# Mutating a nanobody against CcmK/EutM

A phenylalanine projects from a helix of the microcompartment protein CcmK/EutM from Pseudomonadota, offering a hydrophobic surface at a site that also carries several charges. Our binder, a 121-residue nanobody, meets this site with all three CDR loops. Every structure and outcome here is computed, not measured.

Target: MEKDLARHVIRVAFRNAAELQGLLVLLKEHCSAEEYKVYAAGIASAIDGIGAGLTNKVLSSHPDLAEEIEASLAKYDRLI

Starting nanobody: QVQLVETGGGSVQAGDSLTLSCAASERLLLVFRLGWYRQVPGKEREPVAALGVLSGRTNYADSVEGRFTISRDNAKNTMYLRMSSLKPEDTAVYYCAARGIRADGSSQDYWGQGTQVTVSS

That phenylalanine is target F14. Numbering runs sequentially along each chain, without an antibody scheme. Each trial mutates the parent sequence, the best nanobody so far.

## Trial 1: L30M+S107N

In CDR1, L30 rests against target A17, A18 and Q21; in CDR3, S107 hydrogen-bonds to target D77. The variant is predicted to bind better and becomes the parent sequence. M30 reaches target F14, while N107 adds hydrogen bonds to the target's D77 side chain and L73 backbone. Either mutation could explain the gain.

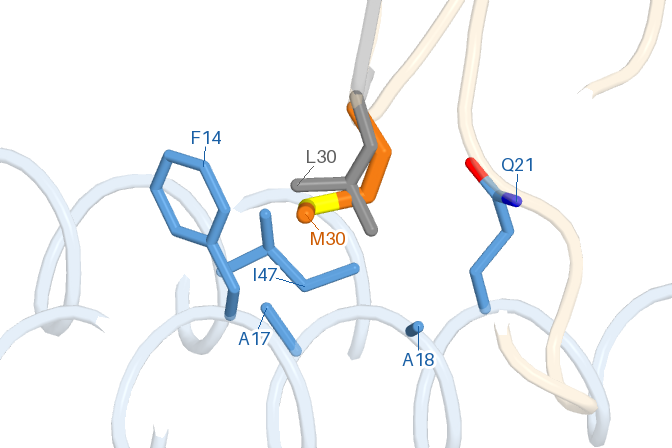
L30M near target F14, A17 and Q21, with the old side chain gray, the new orange and target residues blue. Dashes in these pictures mark polar contacts in a single prediction; only those that persist from model to model count as bonds in the text.

## Trial 2: G52E+L54R

In CDR2, G52 grazes target E70, and L54 nestles among target F14, L59, A66, I69 and E70. Modelled binding is far weaker than in the parent sequence. No reliable pose emerges; charge probably suits the hydrophobic pocket poorly, and E52 may repel target E70.

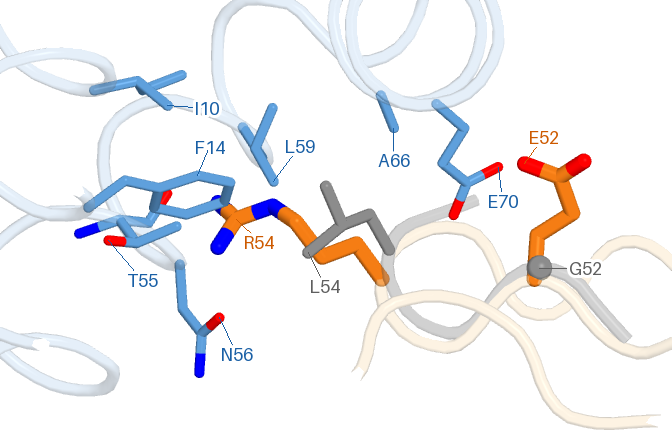
G52E+L54R overlaid on the parent pose, near target F14, L59 and E70.

## Trial 3: F32L+S106M

F32 in CDR1 contacts target L73, while S106 in CDR3 brushes target D77 and R78. These mutations yield a looser predicted binder. L32 touches target F14 and L73, and M106 finds no lasting partner. CDR2 loses packing against target A66 and E67, which may explain the decline.

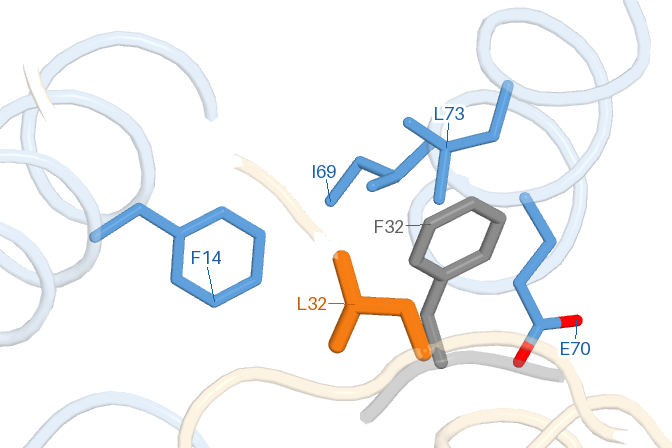
F32L beside target F14 and L73.

## Trial 4: R102K+A103M

In CDR3, R102 skims target A18 and Q21, and A103 skims target A18, E19 and G22. According to the prediction, the pair makes the nanobody worse at holding the target. K102 stays peripheral and M103 leans on target E19; these contacts do not explain the loss.

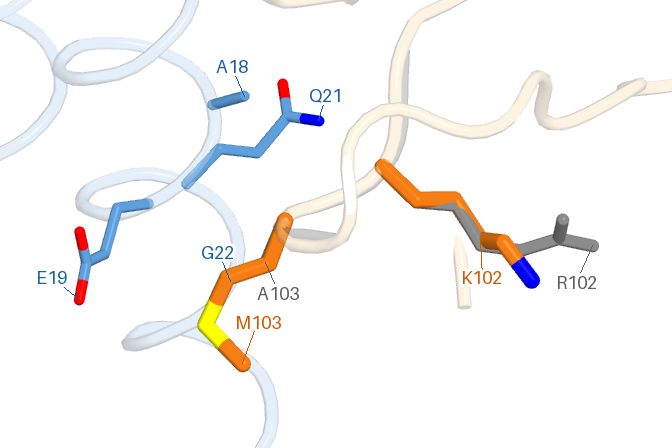
R102K+A103M near target A18, E19 and Q21.

## Trial 5: L29Y+N107D

L29 in CDR1 lies against target Q21, A44 and I47; N107 hydrogen-bonds to target L73 and D77. Predicted affinity worsens. Y29 keeps its neighbors, but the pose shifts and D107 loses those bonds, plausibly because target D77 repels it.

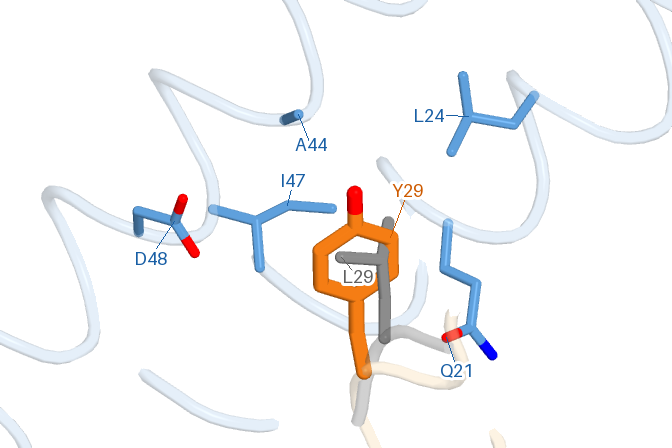
L29Y among target Q21, A44 and I47.

## Trial 6: L29Q+N107R

The same positions change: L29, against target Q21, A44 and I47, and N107, bonded to target L73 and D77. The mutations destabilize the modelled complex. Q29 hydrogen-bonds to target A44 and D48, and R107 forms a salt bridge with target D77. These gains may not repay the cost of stripping water from polar groups and losing contact with target Q21 and L73.

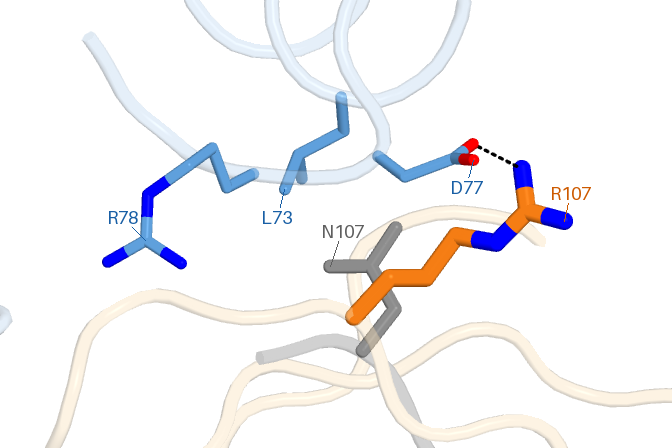
N107R beside target L73, D77 and R78.

## Trial 7: I101V+S106N

I101 in CDR3 touches target F14 and L73, and its backbone bonds to target Q21; S106 grazes target D77 and R78. The variant is predicted to bind worse and is dropped. N106 hydrogen-bonds to target R78, but the shorter V101 trades target F14 for L79, possibly a poor exchange.

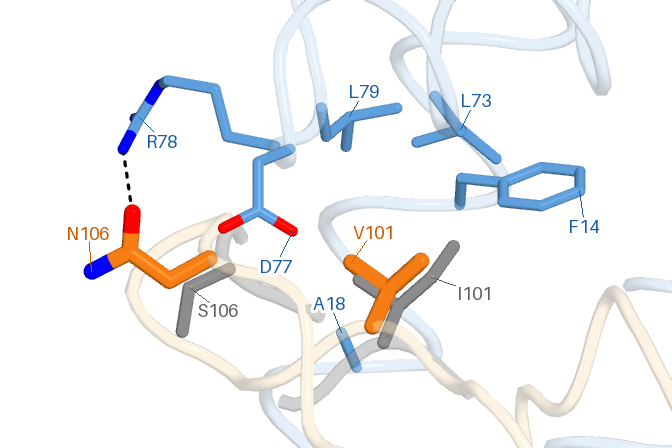
I101V+S106N near target F14, L73, R78 and L79.

## Trial 8: I101K+D104N

I101 spans target F14 and L73, while the backbone of D104 bonds to target R78. Computed binding is far weaker than in the parent sequence. The pose shifts, K101 loses target F14 and Q21, and N104 disengages. Lysine's charge is probably unwelcome on this hydrophobic patch.

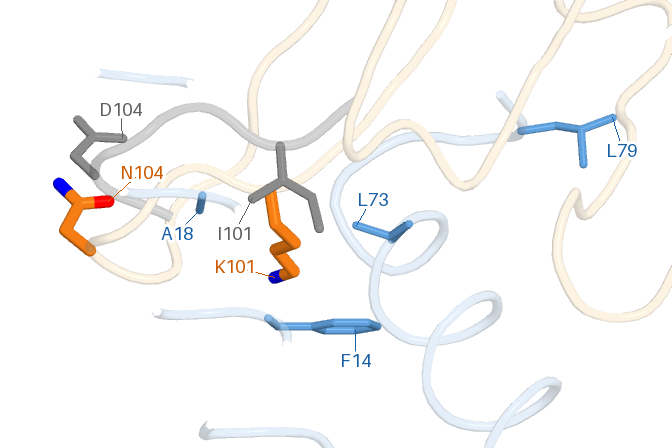
I101K+D104N near target F14, L73 and L79.

## Trial 9: S55D+I101L

S55 in CDR2 sits against target A66 and E67 and hydrogen-bonds to target E70; I101 contacts target F14 and L73. The mutations yield a much looser predicted binder. No dependable pose is found, but aspartate between the target's glutamates would likely be repelled.

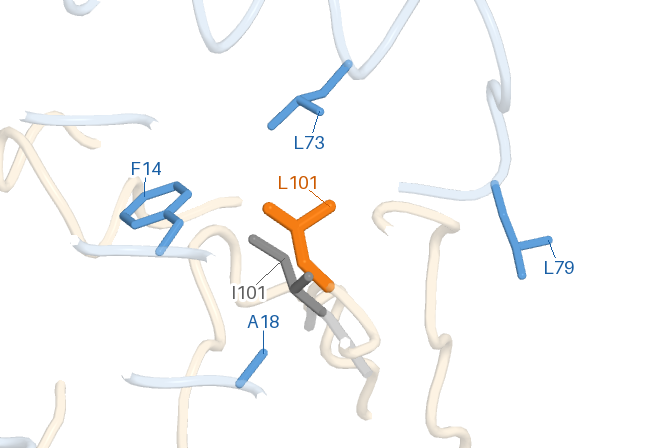
I101L beside target F14 and L73.

## Trial 10: E26R+L54I

E26 in CDR1 forms a salt bridge with target K28, and L54 fills the pocket beside target F14. The prediction has this variant holding the target less well. R26 loses the bridge, and I54, branched nearer its backbone, misses target L59 and I69. Either loss could matter.

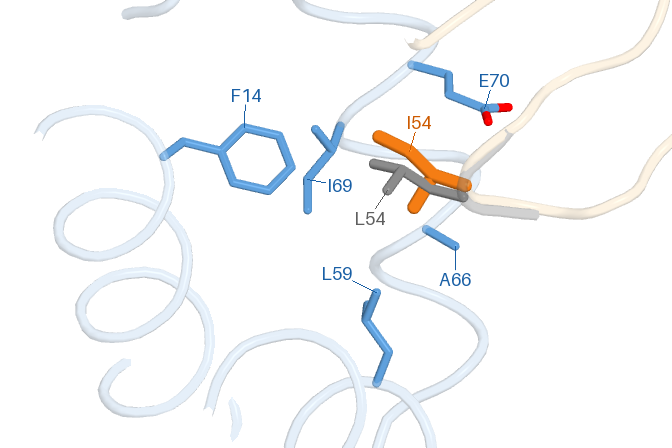
L54I among target F14, L59 and I69.

## Trial 11: S55G+G105D

S55 hydrogen-bonds to target E70, and G105 in CDR3 pairs backbones with target L79. Predicted affinity falls sharply. The binding geometry is uncertain, though glycine removes a hydrogen-bonding hydroxyl and aspartate brings charge near a target leucine, both plausible costs.

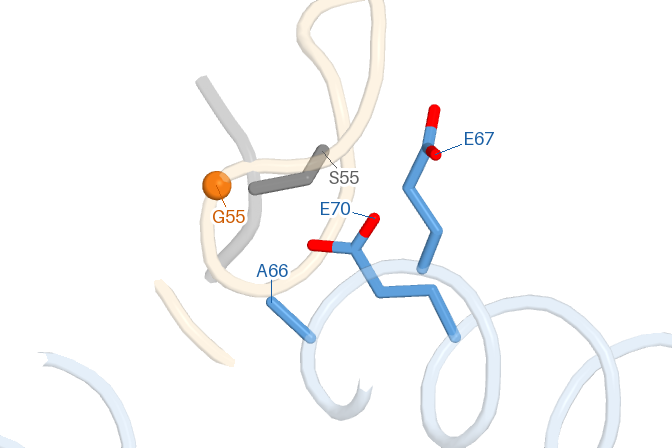
S55G overlaid on the parent pose, near target A66, E67 and E70.

## Trial 12: L54R+S106V

L54 sits between target F14, L59 and I69, while S106 lightly touches target D77 and R78. The pair greatly destabilizes the modelled complex, leaving no trustworthy pose. Both variants containing L54R fare alike, suggesting that the pocket rejects arginine, although neither isolates it.

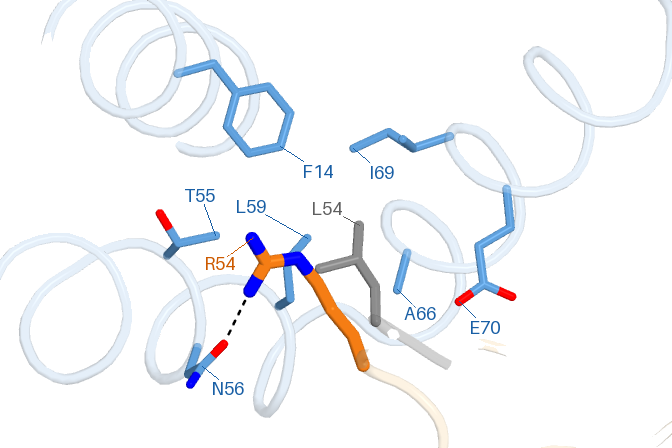
L54R among target F14, L59, A66 and I69.

## Trial 13: A103Y+S106N

A103 brushes target A18, E19 and G22, and S106 brushes target D77 and R78. The variant is dropped, with far worse predicted binding. Y103 reaches target G22 and V25, N106 has no stable partner, and binder D104 loses its bond to target R78 as the pose shifts. The bulky ring may displace CDR3.

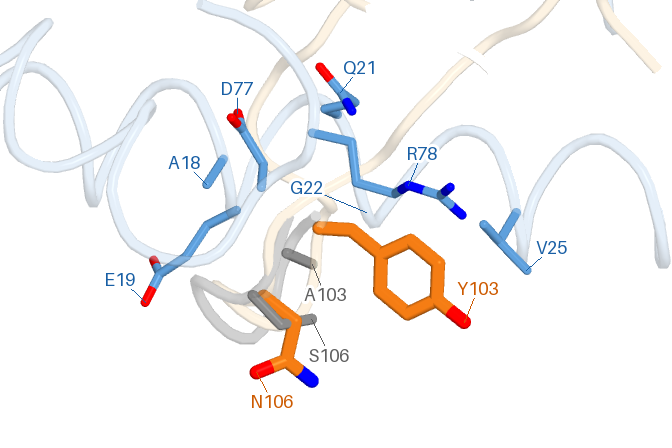
A103Y+S106N near target G22, V25 and R78.

## Trial 14: M30Y+V53K

M30 lies against target F14, A17 and Q21; in CDR2, the backbone of V53 bonds to target E70. Binding is expected to be far weaker than in the parent sequence. Without a credible pose the cause is unclear, though a rigid ring may not fit where flexible methionine does.

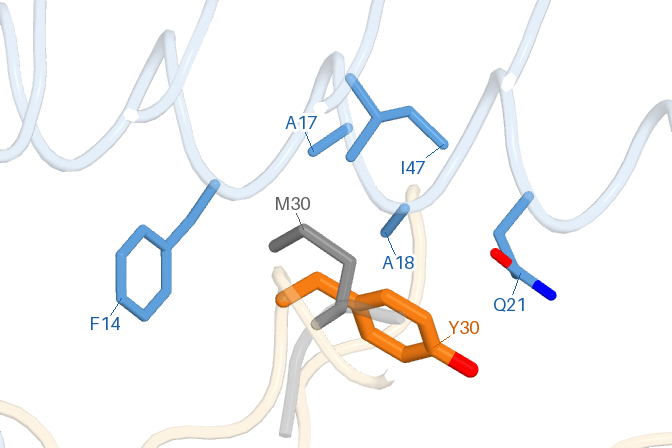
M30Y beside target F14, A17 and Q21.

## Trial 15: G52L+I101L

G52 scarcely reaches target E70, and I101 contacts target F14 and L73. The mutations yield a predicted binder roughly equivalent to the parent sequence, and are not kept. L52 meets target E70 while other CDR2 contacts lapse, and L101 retains target F14. This tolerance points toward S55D as the problem in trial 9.

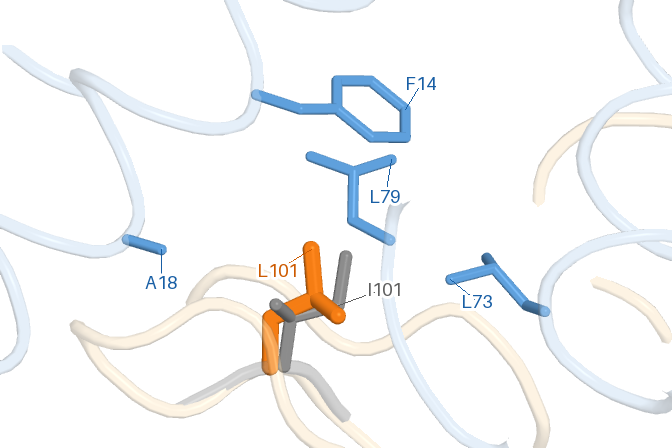
I101L near target F14, A18 and L73.

## Trial 16: F32Y+G105L

F32 rests on target L73, and G105 holds target L79 through its backbone alone. According to the prediction, the variant holds the target better, so it becomes the parent sequence. Y32 keeps the same partner, while L105 preserves the backbone bond and adds packing against target R15 and L79. That extra buried surface is a plausible cause, though Y32 may contribute.

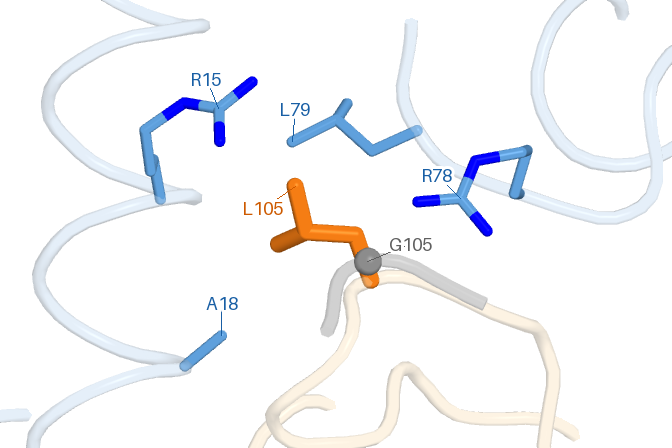
G105L beside target R15 and L79.

## Trial 17: L54Y+D109A

L54 contacts target F14, L59, A66, I69 and E70; D109 in CDR3 has no consistent target partner. Computed affinity worsens. Y54 loses packing against target I69 and E70, A109 stays unengaged, and binder N107 loses its bond to target L73. Tyrosine may be the wrong shape for the pocket.

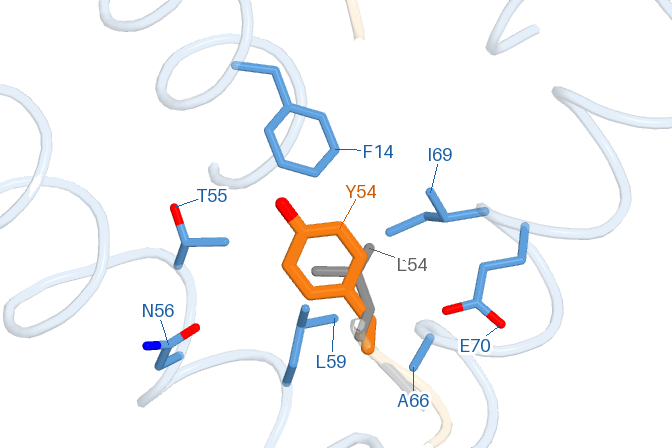
L54Y among target F14, L59, A66 and I69.

## Trial 18: G100T+N107S

G100 in CDR3 makes no lasting target contact, while N107 bonds to target L73 and D77. The pair leaves the complex's predicted stability about unchanged and is not kept. T100 remains unengaged, and S107 retains the backbone bond to target D77, suggesting that asparagine's extra bonds are dispensable.

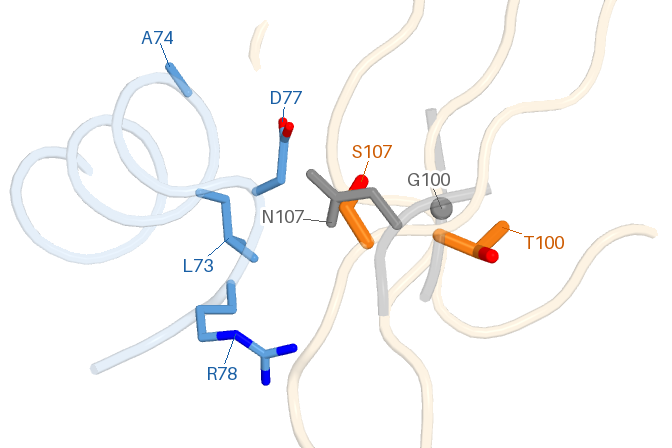
G100T+N107S near target L73 and D77.

## The design with L30M+F32Y+G105L+S107N

The best design carries the mutations from trials 1 and 16. It is predicted to bind far better than the starting nanobody, with moderate confidence in the modelled interface.

Final nanobody: QVQLVETGGGSVQAGDSLTLSCAASERLLMVYRLGWYRQVPGKEREPVAALGVLSGRTNYADSVEGRFTISRDNAKNTMYLRMSSLKPEDTAVYYCAARGIRADLSNQDYWGQGTQVTVSS

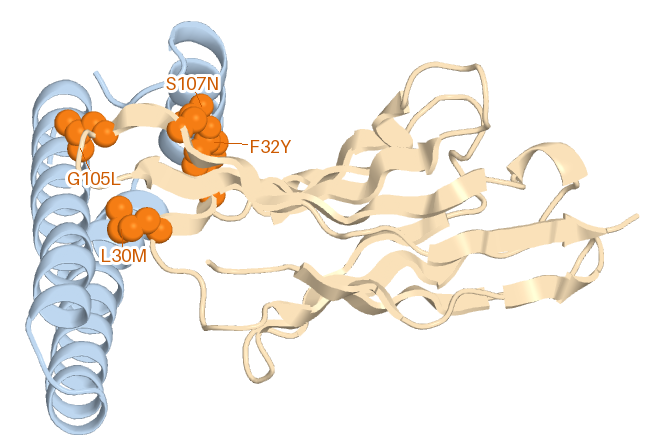
The final complex, with the target pale blue, the nanobody pale orange and the mutated side chains as orange spheres.

## What this target wants

The predictions favor aliphatic side chains around target F14: leucine at binder position 54, methionine at 30, and isoleucine or leucine at 101. Binder L29, Y32 and L105 extend the packing to target A44, L73 and L79, respectively. Because mutations come in pairs, individual preferences remain inferences.

Around this core, the favored design keeps binder S55 bonded to target E70 and a small neutral polar residue at 107 beside target D77. Binder E26, R27 and R57 form salt bridges with target K28, D48 and E67, respectively.

The predictions argue against positive charge at binder positions 54 and 101, acids at 55 and 107 where the target is already acidic, and large rings at 30, 54 and 103. A new contact seems most useful when the existing ones survive.